User: The target is a bacterial TauD/TfdA-like domain-containing protein, possibly just one domain of it. Its sequence is: MEVSVSRHGFGAEIRGISTSQPLSDDELAALHDALVSHRAIVVHDLDEDVGWLRRLGRHFGPLVPHILDQYHHPETDEVSIIARNMDSPESRTTATPAGSFWHTDLTYKNEPSDAIFLYATHLPTQGGDTLVADLAAAYADLPKATKERIENLTATHRFGWNTGGGTPKLTDSQENAHPDVMHSVVRGHPMTGEKVLYVNPGYTMCINELPRIEGDALLNALFAHSLNEKYQHRHHWEKGMLLGLDNRATMHKAVNDYDEPRRMLRMIVGHTG

The starting minibinder is: MKKELKERLEDAKEKFSFRVAAMEYSLEDNKKKATPKEFKELMKFYLKELKSVYEKIEKLEKELK

Computed backbone of the complex, before any changes:
């Protein structure tokens, strides 16, 4: 197994592993350390193997099934199928491609996601990239006055808040099962201790301690800052790639710029701790 | 003192830029449609903040000269 850090210090590339053999404990520890240290990992040249992928994801923590059963892989509910421009549950339940807005997974839950893994089974000939924003770097570069202002603020996160139709339509009962939740605007990463700007355009609705207009202006400033291109990384998909993202330090967006079939196996790692 | 004033001027200019970026984001934001009243109040807030920061920049520039 070879691990190389991207030349910008964000993300690690992993080569020399195969789904034909189980990962050793040392290899699993190295993948975990790479994700935590570099916020993203790309594992190259993997054959499609749902059982192997599920086992890898479980090493990072519990796998959270999609709320809609029809997204579940036939072999396991811990792996979801996300597919566009082909007959699929996603094409029938979302107005735009799933995740085609800036978000961190499950921030509308009291115990959010630690990580997400995506394995591409079908790719368009062009487009369909995934953008990733480094929210630890974004926090570090915030103006001192802004860091002081937000240090003790909390925000409300709401399922479906500002997703542009990129989340499934749910029944009223299913939506009522997702009450608003609060998180600190600034969170410490549990593994690294780094401070992270913990807001995302898709789910972060308001700043709880500020009047509405002032809070909205602050959130818009934080979003604009975190979306500066210096914190963004574009992941270009190739056959056999597995992308892992640290949801504790990043947000991401599926770019909607293709009209050919695109299909992913997705695993969401729940909160550990 | 001049070093501290230069730092304060740079901080004020950064705050100005930060507010401009927030306003630009608000113009492109695709969240739930704000009512005309809500949008007007947000724009008034941005203008008030930008004017305040601009006045602070002018004062600091005069003190440095």
């Amino acid at each position: 197994m070879e691990v190389s850090v991207s030349r910008h210090g964000f993300g690690a590339e992993i080569r020399g592993i195969s789904t034909s053999q189980p990962l050793s404990d040392d290899e699993l520890a190295a993948l975990h350390d790479a994700l935590v240290s570099h916020r993203a990992i790309v594992v190259h040249d993997l054959d499609e193997d749902v059982g192997w992928l599920r086992r890898l994801g479980r090493h990072f923590g519990p796998l959270v099934p999609h709320i809609l059963d029809q997204y579940h892989h036939p072999e396991t509910d811990e792996v979801s199928i996300i597919a566009r421009n082909m007959d699929s549950p996603e094409s029938r339940t979302t107005a735009t491609p799933a995740g085609s807005f800036w978000h961190t997974d499950l921030t509308y839950k009291n115990e959010p996601s630690d990580a997400i893994f995506l394995y591409a089974t079908h790719l368009p000939t062009q487009g369909g990239d995934t953008l990733v924003a480094d929210l630890a770097a974004a926090y570090a570069d915030l103006p001192k006055a802004t860091k002081e202002r937000i240090e003790n603020l909390t925000a409300t996160h709401r399922f479906g808040w500002n997703t542009g139709g990129g989340t499934p339509k749910l029944t009223d009962s299913q939506e009522n099962a997702h009450p608003d939740v609060m998180h600190s605007v600034v969170r410490g990463h549990p593994m690294t201790g780094e401070k992270v700007l913990y807001v995302n355009p898709g789910y972060t609705m308001c700043i709880n301690e500020l009047p509405r207009i002032e809070g909205d202006a602050l959130l818009n400033a934080l979003f604009a800052h975190s979306l500066n291109e210096k914190y963004q990384h574009r992941h270009h998909w190739e056959k056999g790639m597995l992308l892992g993202l640290d949801n504790r330090a990043t947000m991401h967006k599926a770019v909607n710029d293709y009209d050919e079939p695109r299909r992913m196996l997705r695993m969401i790692v729940g909160h550990t701790g | 003192m001049k070093k501290e004033l230069k730092e304060r001027l740079e901080d004020a200019k950064e705050k100005f830029s930060f507010r401009v970026a927030a306003m630009e984001y608000s113009l492109e934001d695709n969240k739930k449609k704000a009512t005309p009243k809500e949008f007007k109040e947000l724009m008034k807030f941005y203008l008030k903040e930008l004017k305040s920061v601009y006045e602070k920049i002018e004062k600091l520039e005069k003190e440095l000269k």

Where does it sit?

Reply: Its two helices lie against the target helix spanning Ile213 to Leu227, the neighbouring stretch around Pro143 and Thr146, and a loop carrying Asn162. All structures and binding effects here are a prediction model's presumably reasonable guesses, not measurements.

User: Round one is Asn30Val, in the binder's loop. Asn30 has no steady target contact. What happens?

Reply: Predicted affinity is far lower, with no reliable placement on the target. Contacts don't explain this; asparagine may allow a turn that branched valine resists.

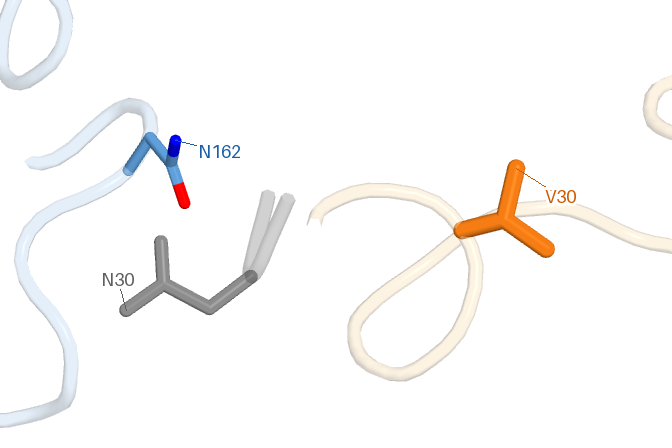
Asn30Val, overlaid on the earlier pose near target Asn162, with the old side chain gray, the new one orange and target residues blue. Here and below, any dashes link polar atoms that lie close in one sampled model; a bond that most other predictions lack is treated as absent in the text.

User: Back on the starting design, what about Phe45Asn in helix 2? Phe45 rests against target Ile213, Glu214 and Ala217.

Reply: The variant is predicted to bind much more weakly and has no dependable pose. A small polar amide probably cannot replace the ring's hydrophobic cover.

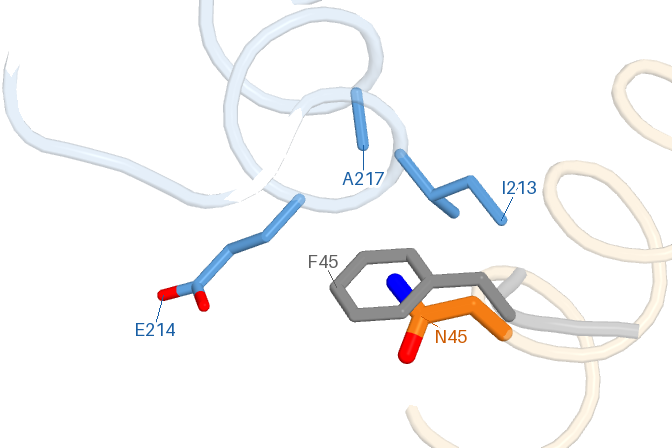
Phe45Asn with target Ile213, Glu214 and Ala217.

User: Next is Ser26Thr in helix 1, where the serine hydrogen-bonds to target Asn220.

Reply: This is predicted to bind more tightly and becomes the running best. Threonine keeps the hydrogen bond, though binder Phe18 loses contact with target Pro143. The added methyl may help hold the hydroxyl in position.

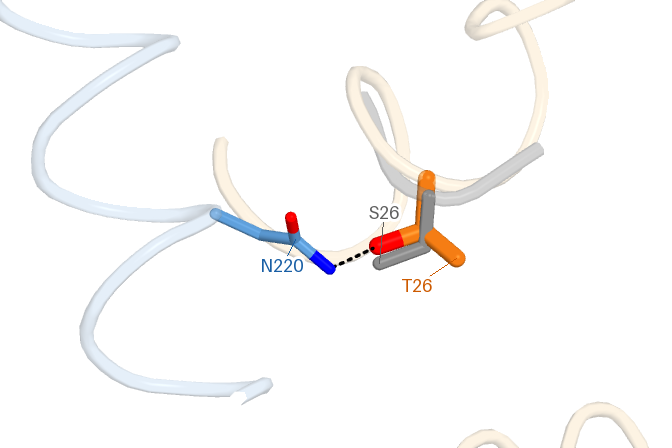
Ser26Thr with target Asn220.

User: And Phe18Trp? This helix 1 ring nestles among target Leu142, Thr146, Ala221 and His225.

Reply: Predicted affinity is essentially unchanged, so Phe18 stays. Tryptophan keeps those neighbours and also reaches target Leu222. The pocket seems to accept a larger aromatic without rewarding it.

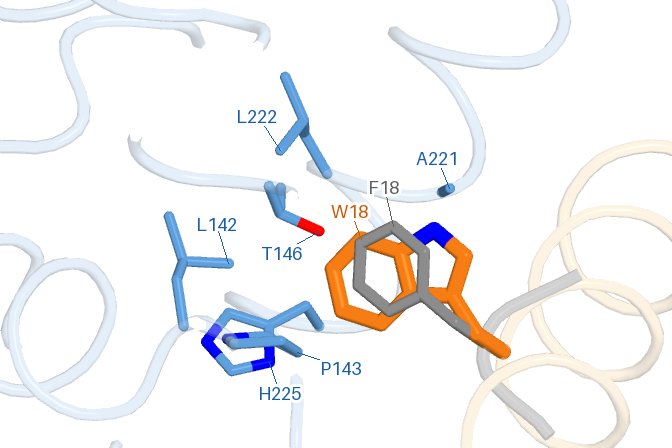
Phe18Trp with target Leu142, Pro143, Thr146, Ala221, Leu222 and His225.

User: Ala22, also in helix 1, lies against target Asn220 and Ala221. How does Ala22Asn fare?

Reply: It is predicted to bind far more weakly, and its position becomes uncertain. The helices probably approach too closely here to admit an amide. Alanine remains.

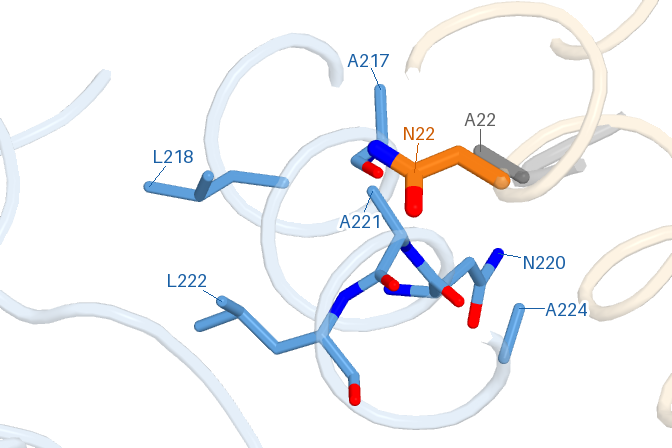
Ala22Asn, overlaid on the earlier pose, with target Ala217, Asn220, Ala221 and Ala224.

User: What about Tyr25Val? This helix 1 tyrosine covers target Asn220, Phe223 and Ala224.

Reply: Predicted affinity is much lower, and no trustworthy complex emerges, so Tyr25 stays. Valine is hydrophobic but probably too short to span the same surface.

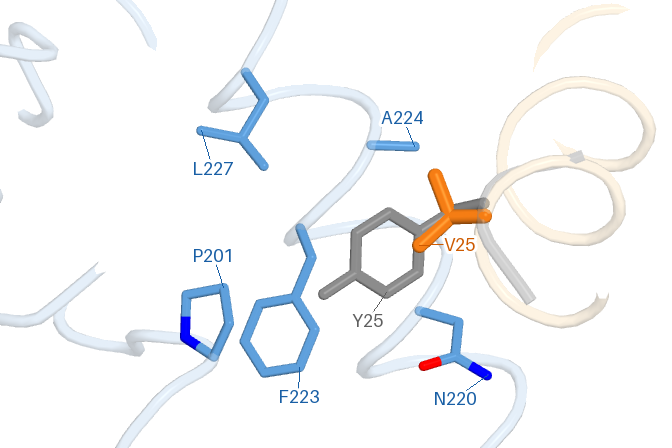
Tyr25Val, overlaid on the earlier pose, with target Asn220, Phe223 and Ala224.

User: Leu42Met changes a helix 2 residue touching target Ala217.

Reply: The design is predicted to bind about as tightly as the running best, which keeps leucine. Methionine touches target Ile213 and Asp216 as well as Ala217. Its flexibility may offset the wider reach.

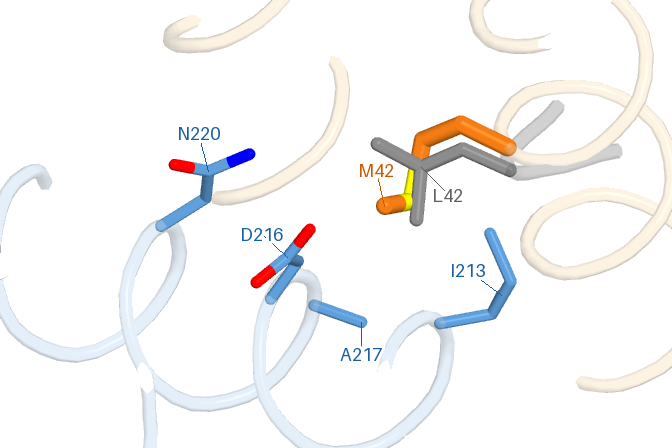
Leu42Met with target Ile213, Asp216, Ala217 and Asn220.

User: Met1, at the binder's tip, makes no consistent target contact. What does Met1Gly do?

Reply: It leaves predicted affinity far lower, without a credible pose, and is dropped. The contacts offer no explanation. The cause could lie in the binder's fold or in a fragile prediction.

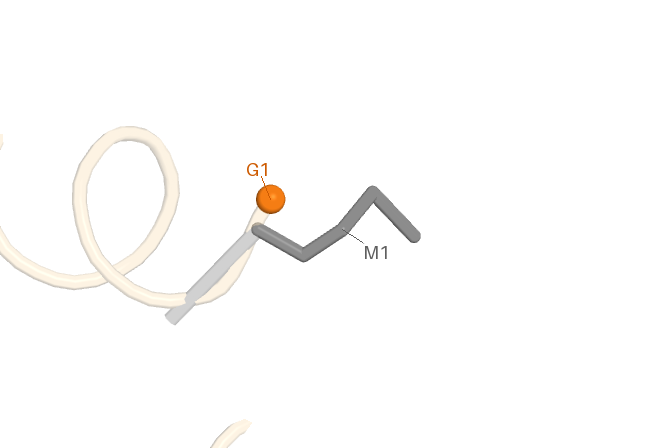
Met1Gly, overlaid on the earlier pose, with no target residue close enough to draw.

User: Now Glu14Gln in helix 1, where the glutamate only grazes target Pro143.

Reply: Glutamine's version is predicted to bind much more weakly and cannot be placed with confidence. The side chains are similar in size, so losing the negative charge may matter, although Glu14 shows no salt bridge to the target. It stays.

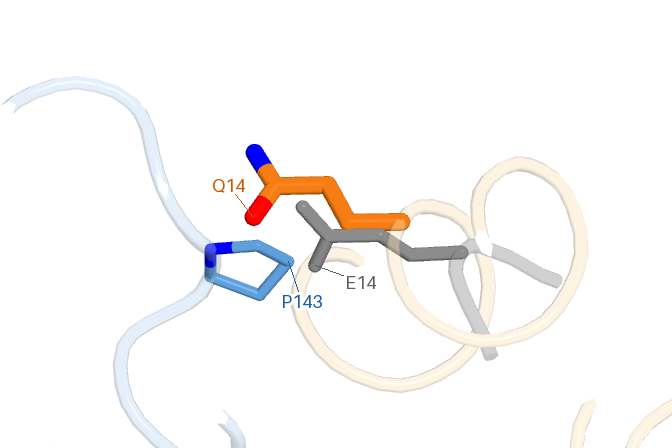
Glu14Gln with target Pro143.

User: How about Ala22Glu, replacing the methyl that meets target Asn220 and Ala221?

Reply: Predicted affinity is far lower than for the running best, and the pose is unresolved. Glutamate likely crowds the gap while burying a charge.

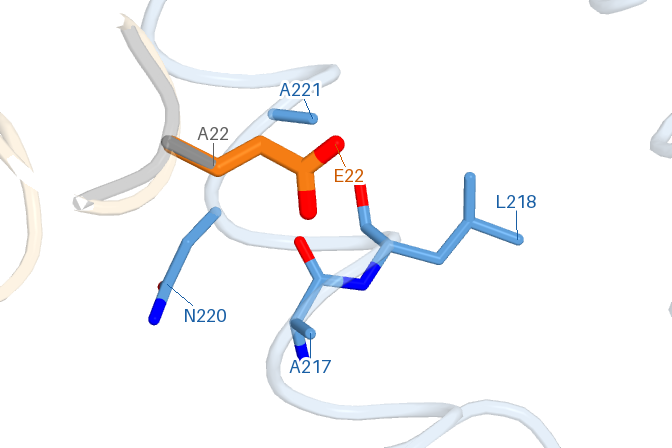
Ala22Glu, overlaid on the earlier pose, with target Ala217, Leu218, Asn220 and Ala221.

User: Lys15, in helix 1, just brushes target Ala145. What comes of Lys15Leu?

Reply: The design is predicted to bind more tightly, so Leu15 joins Thr26 in the running best. Leucine lightly touches target Thr146. Binder Phe18 regains target Pro143, while binder Ala22 loses target Asn220. With so little direct contact, leucine may act by steadying the helix or giving Phe18 a nonpolar neighbour.

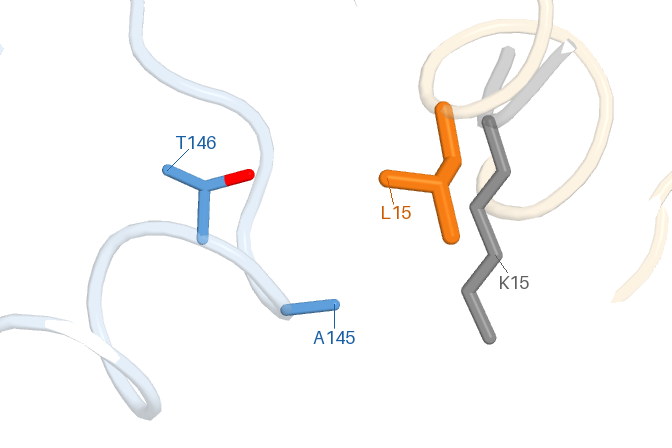
Lys15Leu with target Ala145 and Thr146.

User: Ala22 now rests on target Ala221. What about Ala22Asp?

Reply: Aspartate gives a much lower predicted affinity and no settled pose, so it is not kept. Since neutral asparagine fares similarly, crowding or buried polarity seems likelier than charge alone.

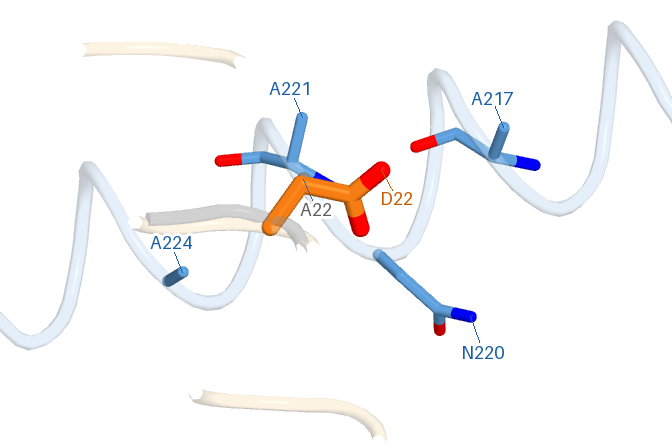
Ala22Asp with target Ala217, Asn220, Ala221 and Ala224.

User: Lys31, in the binder's loop, lies along target Asn162 and Gly164. And Lys31Phe?

Reply: Predicted affinity holds about level, and lysine stays. Phenylalanine finds no lasting target contact, which suggests that the lysine's contacts contribute little.

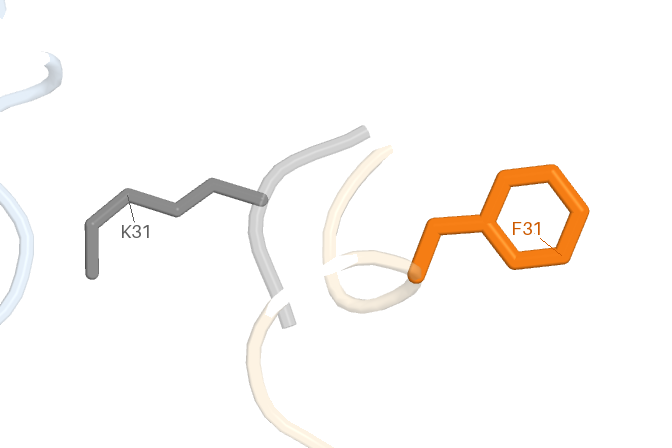
Lys31Phe, with the old binder overlaid on the new pose and no target residue close enough to draw.

User: Consider Tyr46Trp in helix 2. The tyrosine leans on target Ala217 and hydrogen-bonds to Asn220.

Reply: This variant is predicted to bind far more weakly, with no convincing arrangement on the target. The wider indole may not fit, and it lacks tyrosine's hydroxyl. Tyr46 remains.

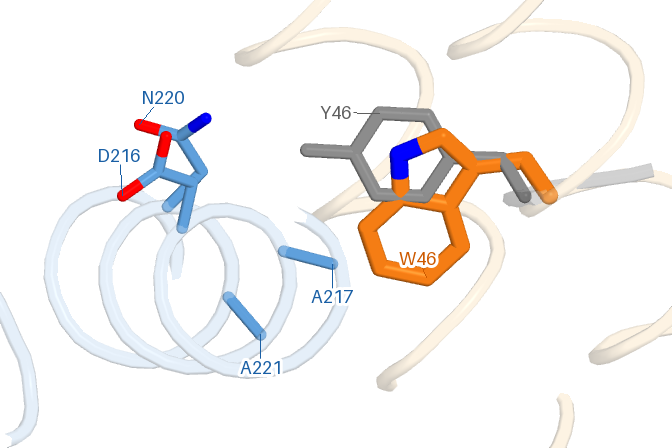
Tyr46Trp with target Asp216, Ala217, Asn220 and Ala221.

User: What does Glu14Thr do? In the running best, Glu14 sits against target Pro143.

Reply: Predicted affinity is lower, though the drop is smaller than with glutamine, and glutamate is retained. Threonine still meets Pro143, so that contact doesn't explain it. Both replacements remove the charge, which may be the common cause.

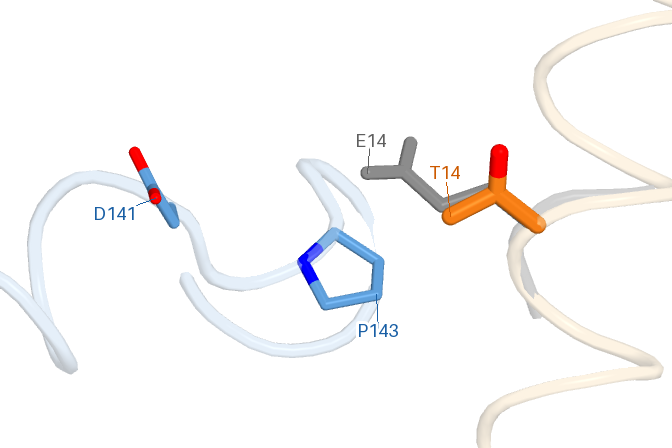
Glu14Thr with target Asp141 and Pro143.

User: And Ala22Gly, removing the methyl that touches target Ala221?

Reply: It is predicted to bind more tightly and becomes the running best. Glycine only skims target Asn220, Ala221 and Ala224. Binder Phe18 now reaches target Leu218 and Leu222, and binder Leu42 reaches target Ile213, while binder Tyr46 loses its hydrogen bond to target Asn220. Glycine usually destabilizes helices, but here it probably lets the surfaces settle closer, consistent with the losses from larger side chains.

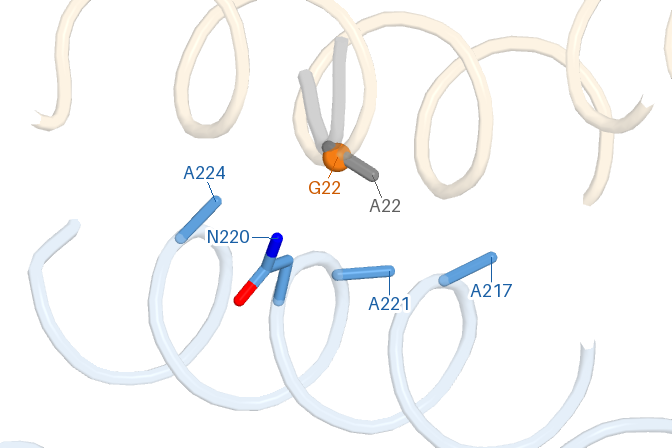
Ala22Gly with target Ala217, Asn220, Ala221 and Ala224.

User: Which design is best overall?

Reply: The one carrying Lys15Leu, Ala22Gly and Ser26Thr. It has a confidently modelled interface and is predicted to bind much more tightly than the start.

Its sequence is: MKKELKERLEDAKELFSFRVAGMEYTLEDNKKKATPKEFKELMKFYLKELKSVYEKIEKLEKELK

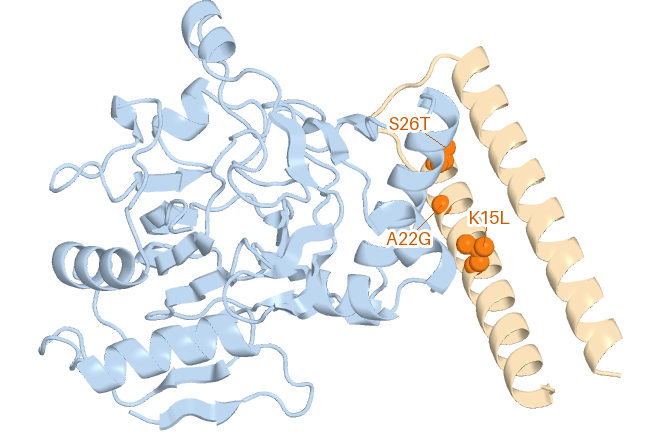
The final complex, with the target pale blue, the binder pale orange and side chains that differ from the start as orange spheres.

User: So what does this target want from a binder?

Reply: The predictions favor aromatic rings around a close helix-to-helix fit. Binder position 18 suits phenylalanine or tryptophan, in the pocket around target Leu142, Thr146, Ala221 and His225. Tyr25 covers target Phe223 and Ala224, and Phe45 covers target Ile213, Glu214 and Ala217. Tyr46 rests on target Ala217, finally hydrogen-bonding to its backbone, with leucine or methionine nearby at binder position 42.

Binder position 22 does best with glycine, and position 26 with threonine, whose hydroxyl bonds to target Asn220. At the edge, the predictions prefer leucine at 15 and glutamate at 14.

They argue against larger polar or acidic side chains at 22, swapping the rings at 25 or 45 for small residues, and tryptophan at 46. Met1 and Asn30 also deserve caution, since replacing them sharply lowers predicted affinity even though neither steadily touches the target.